The starting design is a nanobody of 114 residues, modelled against a phytocyanin domain-containing protein from Hypocreales. All structures and rankings here are computed predictions, and none comes from an experiment.

Target sequence: MLFTSLVAATLLSAAQAIDVQVVYVGWNPANNATGSQFWPSSLKAEPGSMVQFQFWTGNHTVTQSSFDKPCTPLEATPGAGNSSAPTPGINSGYQPVDESMPDGELPTYTVWVNDTKPLWFYCAQGTHCQGGMAMVINAE

Starting nanobody: QVQLQESGGGLVQAGGSLRLSCAASGSISNIAAMGWYRQAPGKQREFVAISAGDVKKYAGSVKGRFTISRDNAKNTVYLQMNSLEPEDTAVYYCNVVYDDDQYWGQGTQVTVSA

Predicted complex (target, then binder):
């Protein structure tokens, strides 16, 4: 007696979850220290996810740099294909925080992670970058 | 090590209220920050509210309608959601900052019907 079973493979499309990771700017929540810093200063993020920068104190930026020029804004890259405009480096602009308003809105800036290549960021305010205010997504 | 359990989601009519809870458990002593995020179908996950020490911050879209609070003895964060609108329909996620890491809950569904 041959018993034949047909197994129907159902392809369940998982809803694409958008992963979010948070970077705190101007405050380190792990030790409750304020100052010119990103926390975490290094993280891994998958393509198709987001990194949200939250501005907690002071006046800071999220400004993209290259690896080789860590405190210099990334130059705009030429557009791909026909007639594409140049793509500027990531730059949040200055995000001053009114620390007298603890119930206020939280300024945020969101970066989409499109591939696994490293993304370097620094704060362009004053000498913050020279003092070490920088971070990386997907360091080698 | 840190486990997050969310509750309080459900179906409510527009103009109604819900209270979400997220309890953190495990070997924990001090939680730096606890917060809420939400994700509607086809949209990015967005910040809703966060509580850190005596500081509470809100997204502009919920300020005045939602209130975050914490019970530190229970390591629990709450989100009181008043004057709910259909646009508040989303999965709501708890986020906890503890030690040198972040933790996410599994999410709880909130559905606001007209």
């Amino acid at each position: 007696m041959l018993f034949t079973s047909l197994v129907a493979a159902t392809l369940l499309s998982a809803a694409q979850a958008i992963d979010v990771q948070v970077v705190y700017v101007g405050w380190n929540p792990a030790n409750n220290a304020t100052g010119s810093q990103f926390w975490p200063s290094s993280l891994k993020a998958e393509p198709g996810s987001m990194v949200q920068f939250q501005f907690w104190t002071g006046n800071h930026t999220v400004t993209q740099s290259s690896f080789d020029k860590p405190c210099t804004p990334l130059e705009a890259t030429p557009g791909a294909g026909n007639s594409s405009a140049p793509t500027p480096g990531i730059n949040s602009g200055y995000q001053p925080v009114d620390e007298s308003m603890p119930d206020g809105e939280l300024p945020t800036y969101t970066v989409w992670v499109n591939d696994t290549k490293p993304l370097w960021f620094y704060c362009a305010q004053g000498t913050h970058c020279q003092g070490g205010m920088a971070m990386v997504i997907n360091a080698e | 090590q840190v486990q997050l359990q969310e509750s309080g989601g459900g179906l409510v009519q527009a103009g109604g209220s819900l209270r979400l809870s997220c309890a953190a458990s495990g070997s924990i002593s001090n939680i730096a920050a606890m917060g809420w995020y939400r994700q509607a179908p086809g949209k990015q996950r967005e910040f809703v509210a966060i509580s850190a020490g005596d500081v509470k911050k809100y997204a502009g879209s919920v300020k005045g309608r939602f209130t975050i609070s914490r019970d530190n003895a229970k390591n629990t964060v709450y989100l009181q959601m008043n004057s709910l609108e259909p646009e508040d329909t989303a999965v709501y996620y708890c986020n906890v900052v503890y030690d040198d890491d972040q933790y996410w809950g599994q999410g709880t569904q909130v559905t606001v019907s007209a």

Residues are numbered sequentially along each chain, without an antibody numbering scheme. The nanobody's CDR2 gathers around the target's Trp56 and runs alongside target residues Pro102 to Gly104, forming backbone hydrogen bonds. CDR1 reaches the target's Pro29, while CDR3 meets its Val22, Tyr24, Pro29 and Trp39. The framework also takes part: binder Tyr37, for example, hydrogen-bonds to target Gln54, and binder Phe47 rests against target Leu106.

## Variant 1: position 50

With asparagine in place of Ile50 in CDR2, the design ranks about the same as the start. Isoleucine lies against the target's Trp56. Asparagine keeps that contact and adds hydrogen bonds to the target's Tyr24 and Gln54. Burying an amide costs it its bonds to water, which may offset the gain. The mutation is not kept.

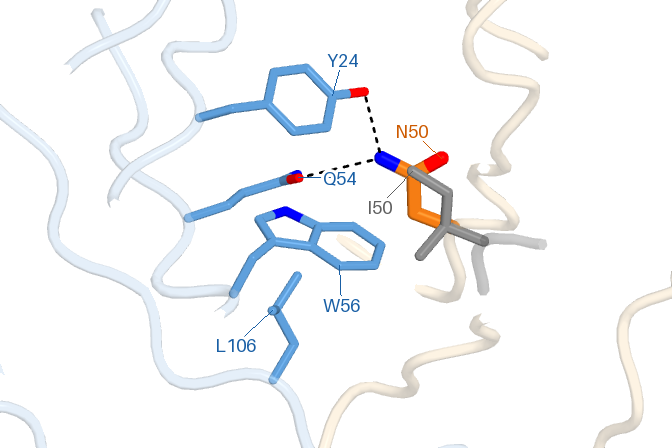
Asparagine (orange) in place of binder Ile50 (gray), with target Tyr24, Gln54, Trp56 and Leu106 in blue. These views use one predicted model apiece and draw its polar contacts as dashes; some don't hold up in repeat predictions, and the text doesn't count them.

## Variant 2: position 100

Arginine in place of Asp100 in CDR3 lowers the predicted affinity. Aspartate sits against the target's Trp39, whereas arginine only grazes it. Arginine can stack on aromatic rings, but here the longer, oppositely charged side chain appears to give up a contact without finding another. Asp100 stays.

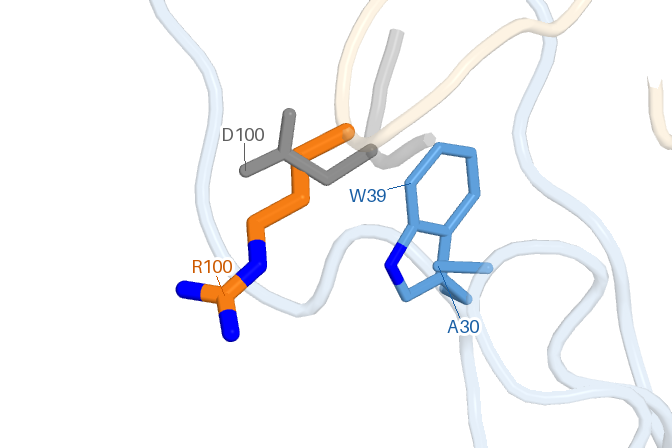
Arginine in place of binder Asp100, near target Ala30 and Trp39.

## Variant 3: position 57

Leucine in place of Lys57 in CDR2 ranks far worse than the start. Lysine touches the target's Trp56, Pro102, Gly104 and Leu106 and hydrogen-bonds to the backbone of its Met101. Leucine retains only Trp56, and binder Ala32, Gln44 and Ala52 also lose contacts. The site seems to need both parts of lysine, a long hydrocarbon stem and a terminal hydrogen-bond donor, so Lys57 remains.

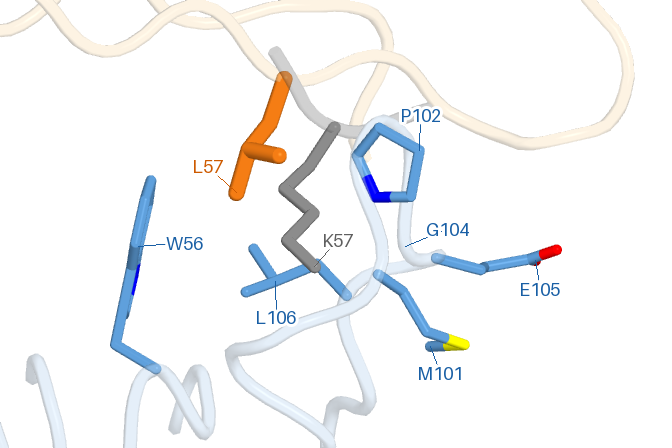
Leucine in place of binder Lys57, among target Trp56, Met101, Pro102, Gly104 and Leu106.

## Variant 4: position 102

Predicted affinity decreases sharply with isoleucine in place of Gln102 in CDR3. Both side chains touch the target's Val22, but only glutamine can hydrogen-bond to its backbone. A hydrocarbon leaves that backbone group without its partner, which may matter in this design. The mutation is discarded.

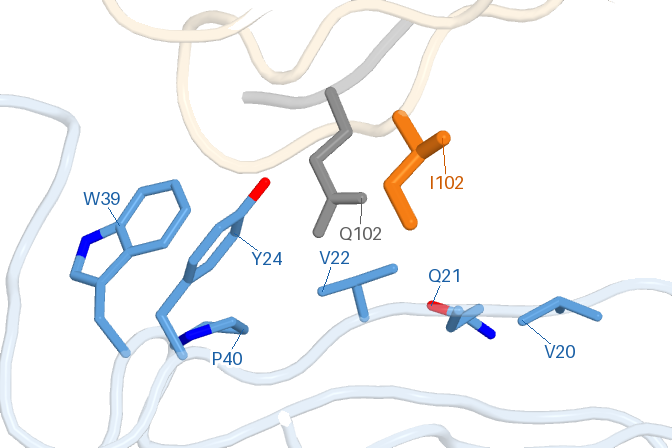
Isoleucine in place of binder Gln102, near target Val22, Tyr24 and Trp39.

## Variant 5: position 102

Methionine in place of Gln102 ranks lower than the start. It too keeps the contact with the target's Val22 and loses the hydrogen bond. Being unbranched and flexible like glutamine, it may fit more easily than isoleucine, which would account for the smaller penalty. The starting design is still the best so far.

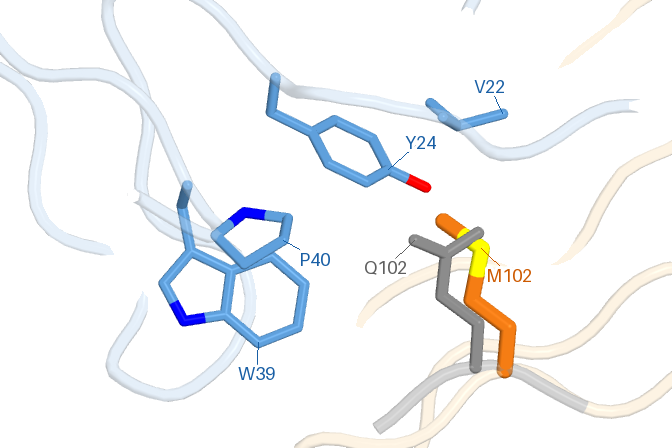
Methionine in place of binder Gln102, near target Val22, Tyr24, Trp39 and Pro40.

## Variant 6: position 52

Leucine in place of Ala52 in CDR2 increases the predicted affinity. Alanine touches the target's Trp27 and Trp56. Leucine keeps these and extends to its Tyr24 and Pro29, while binder Val55 gains a contact with target Trp27. The larger aliphatic side chain probably fills a ring-lined hollow that a methyl group leaves partly empty. This variant becomes the best design so far.

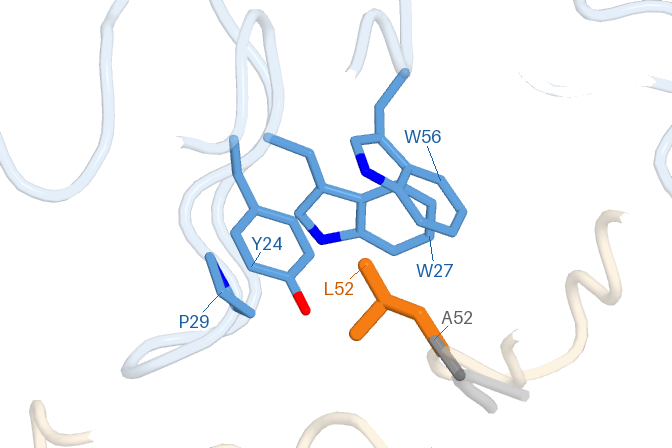
Leucine in place of binder Ala52, among target Tyr24, Trp27, Pro29 and Trp56.

## Variant 7: position 56

Asparagine in place of Lys56 in CDR2 ranks higher than the Leu52 design. In that design, the lysine backbone hydrogen-bonds to the target's Pro102, Asp103 and Gly104, and the residue also leans on Asp103. Asparagine keeps only the backbone bond to Pro102, and binder Asp100 loses contact with target Trp39. These losses do not explain the improvement. Asn56 is carried forward with Leu52.

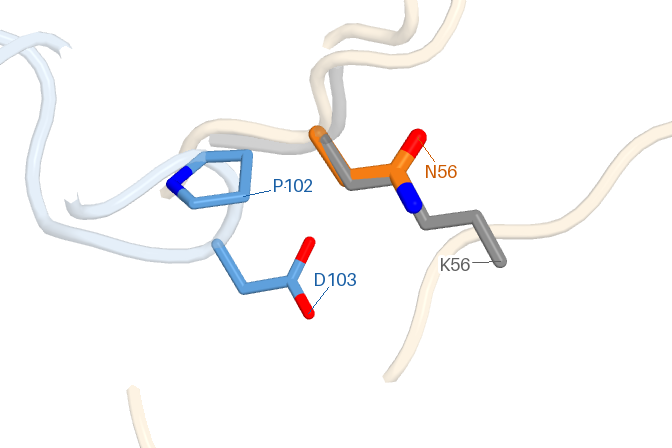
Asparagine in place of binder Lys56, beside target Pro102 and Asp103.

## Variant 8: position 58

Phenylalanine in place of Tyr58 in CDR2 leaves the ranking essentially unchanged. A contact with the target's Asp103 disappears, but the backbone hydrogen bonds to its Gly104 and Leu106 persist. The tyrosine hydroxyl evidently adds little, and the best design so far stays as it is.

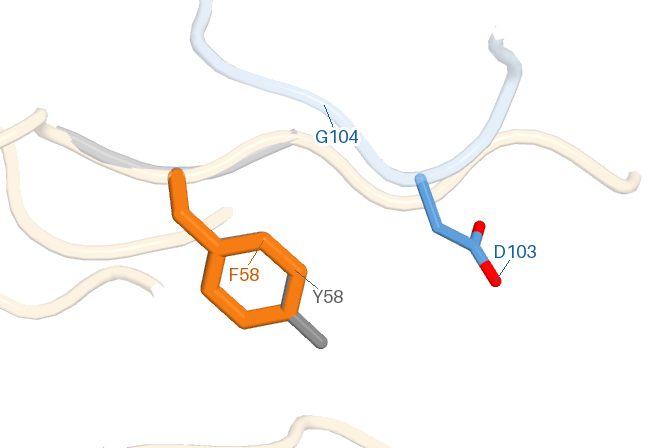
Phenylalanine in place of binder Tyr58, beside target Asp103 and Gly104.

## Variant 9: position 54

With arginine in place of Asp54 in CDR2, the design ranks far lower. Aspartate only brushes the target's Pro102, and arginine does little more at Pro102 and Asp103. The losses lie elsewhere: binder Leu52 parts from target Tyr24 and Pro29, and binder Ala33 from target Tyr24. This suggests that a peripheral residue can influence how the whole loop sits. Asp54 is retained.

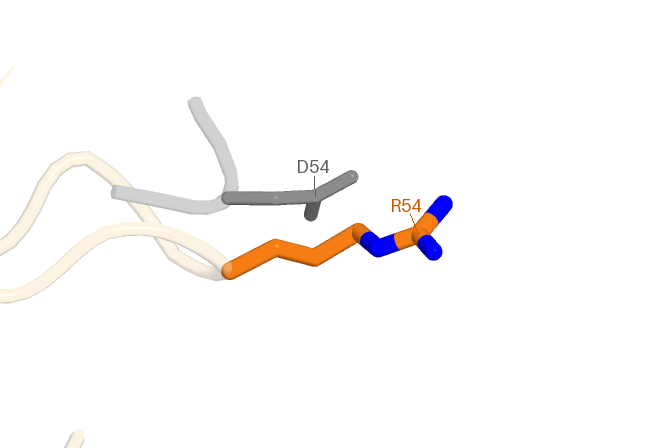
Arginine in place of binder Asp54, with no target residue close enough to be drawn.

## Variant 10: position 56

Threonine in place of Asn56 ranks worse than the best design so far. Both make the same backbone hydrogen bond to the target's Pro102, so the contacts offer no explanation. Threonine's branch next to the backbone, which neither lysine nor asparagine has, might suit the loop's shape less well. Asn56 stays.

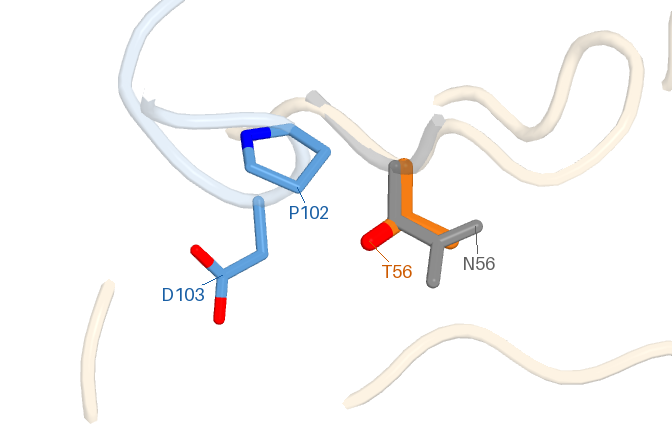
Threonine in place of binder Asn56, beside target Pro102 and Asp103.

## Variant 11: position 52

Phenylalanine in place of Leu52 brings a large decrease in predicted affinity. The ring keeps the target's Trp27 and reaches its Asn32, but gives up Tyr24, Pro29 and Trp56. Binder Val55 also loses both target tryptophans, and binder Ala33 loses target Tyr24. The hollow that seems underfilled by alanine is apparently too tight for a rigid ring, so leucine remains.

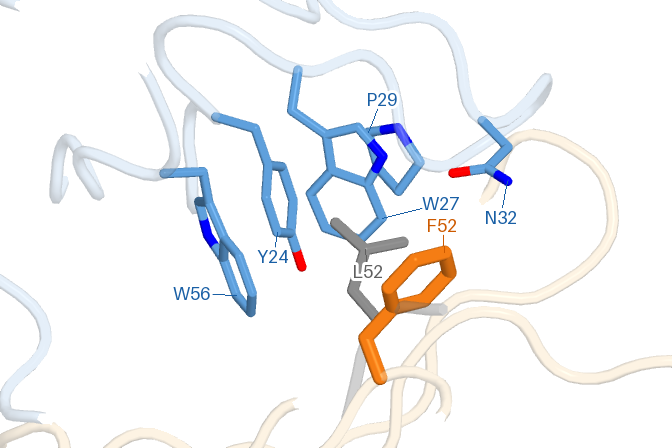
Phenylalanine in place of binder Leu52, near target Tyr24, Trp27, Pro29, Asn32 and Trp56.

## Variant 12: position 50

Asparagine in place of Ile50, now alongside Leu52 and Asn56, ranks better than the best design so far. Isoleucine here touches the target's Tyr24 and Trp56. Asparagine stays against Trp56 and hydrogen-bonds to the target's Tyr24 and Gln54, just as in variant 1, where the ranking did not move. Perhaps Leu52 now supplies enough nonpolar contact for the polar exchange to pay, though its effect is not separated from that of Asn56. Asn50 is carried forward.

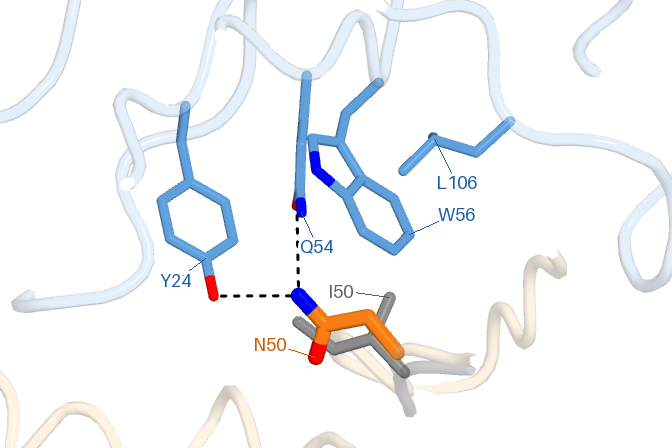
Asparagine in place of binder Ile50, among target Tyr24, Gln54, Trp56 and Leu106.

## Variant 13: position 101

The ranking holds steady with isoleucine in place of Asp101 in CDR3. Either residue only skims the target's Trp39. A hydrophobic side chain presumably has little to offer where it buries so little surface, and the mutation is not adopted.

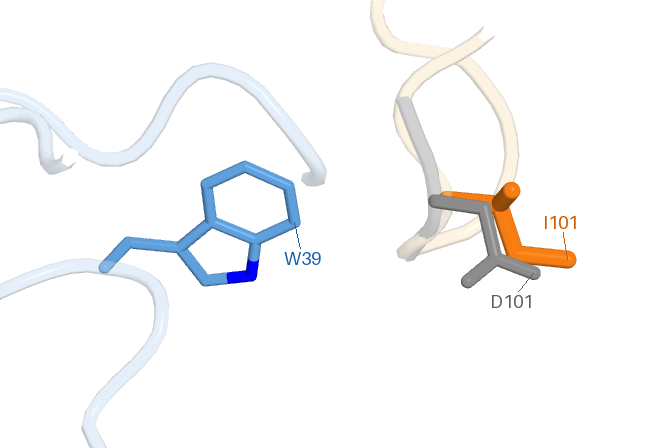
Isoleucine in place of binder Asp101, near target Trp39.

## Variant 14: position 50

Predicted affinity decreases with valine in place of Asn50. Valine keeps the contact with the target's Trp56 but cannot hydrogen-bond to its Tyr24 or Gln54. A new bond from binder Asn56 to target Asp103 does not make up the difference. With Leu52 and Asn56 present, both valine and isoleucine rank below asparagine, which points to the amide as the useful feature. Asn50 stays.

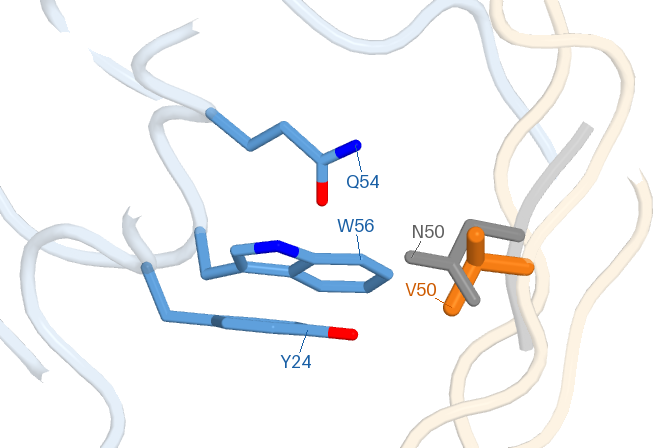
Valine in place of binder Asn50, among target Tyr24, Gln54 and Trp56.

## Variant 15: position 58

Asparagine in place of Tyr58 ranks level with the best design so far. The backbone bonds to the target's Gly104 and Leu106 survive. Binder Lys57 gains contact with target Asp103, including a hydrogen bond to its backbone, while binder Lys63 loses target Gly104 and Glu105. Since even the ring is dispensable, position 58 seems to work mainly through its main chain. Tyr58 is left in place.

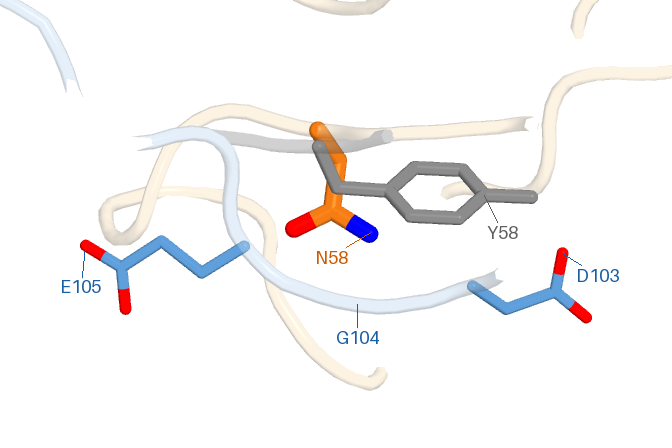
Asparagine in place of binder Tyr58, beside target Asp103, Gly104 and Glu105.

## Variant 16: position 97

Alanine in place of Val97 in CDR3 makes no appreciable difference to predicted affinity. The smaller side chain still meets the target's Tyr24, Pro29 and Trp39, though no longer its Ala30, and binder Asp100 loses a hydrogen bond to target Trp39. A methyl group may provide most of what this site needs. Without a gain, Val97 remains.

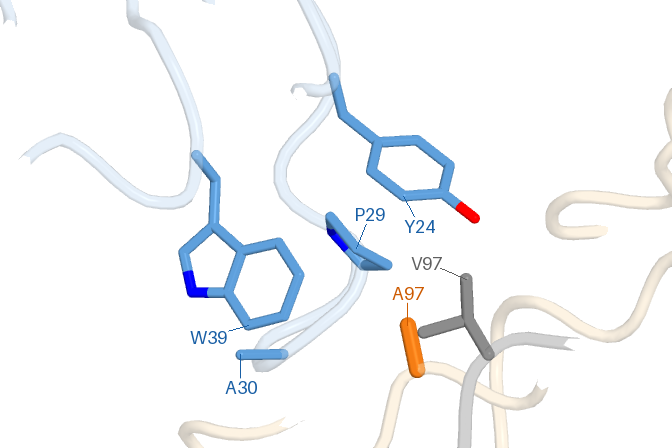
Alanine in place of binder Val97, among target Tyr24, Pro29, Ala30 and Trp39.

## Variant 17: position 102

Isoleucine in place of Gln102 ranks about the same as the best design so far. Both residues now lie against the target's Trp39, and isoleucine again forfeits the bond to the backbone of target Val22. Binder Gln39, Gln44 and Arg45 lose target Asp19, while binder Gln44 gains target Ile18 and binder Asn56 gains a backbone bond to target Gly104. The large penalty of variant 4 does not recur, possibly because the remodelled CDR2 makes the interface less dependent on this glutamine. Gln102 is kept.

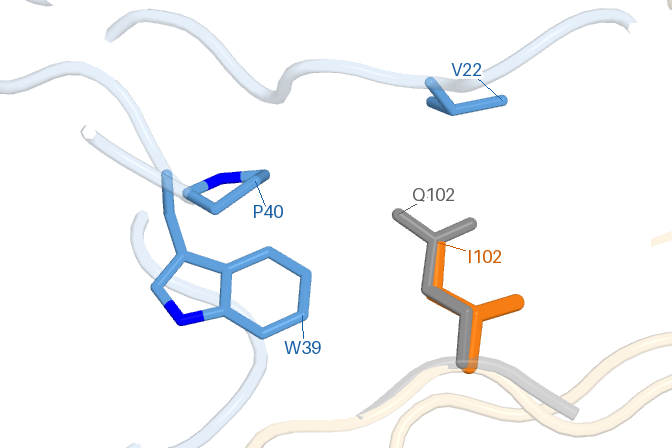
Isoleucine in place of binder Gln102, near target Val22, Trp39 and Pro40.

## Variant 18: position 53

With alanine in place of Gly53 in CDR2, the design ranks neither higher nor lower. The added methyl turns a glancing contact with the target's Trp27 into a closer one. That gain may be too small to register, or may be offset by the loss of glycine's backbone freedom. The mutation is not kept.

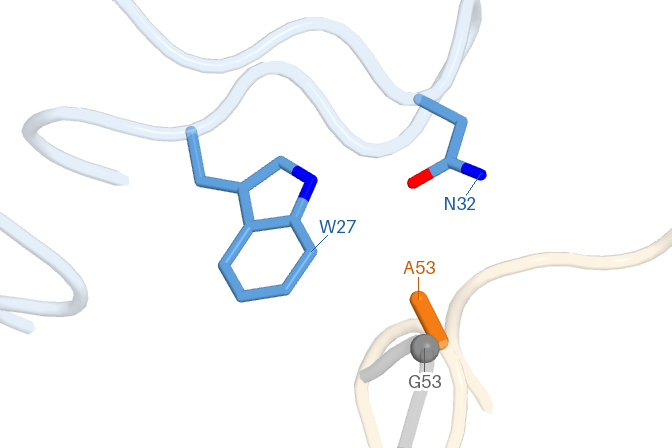
Alanine in place of binder Gly53, near target Trp27 and Asn32.

## The resulting design

The best design overall is variant 12, which carries asparagine in place of Ile50, leucine in place of Ala52 and asparagine in place of Lys56, all in CDR2. It ranks far higher than the start, and its interface is predicted with confidence.

Final nanobody: QVQLQESGGGLVQAGGSLRLSCAASGSISNIAAMGWYRQAPGKQREFVANSLGDVNKYAGSVKGRFTISRDNAKNTVYLQMNSLEPEDTAVYYCNVVYDDDQYWGQGTQVTVSA

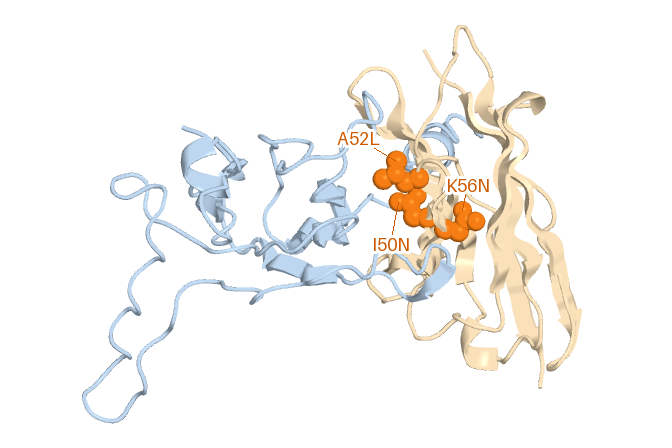
The whole final complex, with the target in pale blue, the binder in pale orange and the side chains that differ from the start as orange spheres.

## What the target wants from a binder

The predictions favor a CDR2 fitted closely to the target's Tyr24, Trp27, Pro29 and Trp56. Binder position 52 does best with a medium-sized aliphatic side chain, leucine. With Leu52 and Asn56 present, position 50 favors an amide that can hydrogen-bond to target Tyr24 and Gln54.

Along target residues Met101 to Leu106, the predictions favor backbone pairing through binder positions 56 and 58, with a long, donor-tipped lysine between them. Asparagine is preferred at 56 for reasons the contacts do not reveal, while 58 accepts aromatic or small polar residues.

In CDR3, Gln102 is the safest choice opposite target Val22, although its importance depends on the rest of the design. Binder positions 53, 97 and 101 tolerate the substitutions tried without gaining from them. The framework contacts around target Asp19, Val20 and Val22 are not tested by direct mutation.

The predictions argue against a bulky ring at binder position 52, valine at 50, threonine at 56, leucine at 57, and arginine in place of Asp54 or Asp100.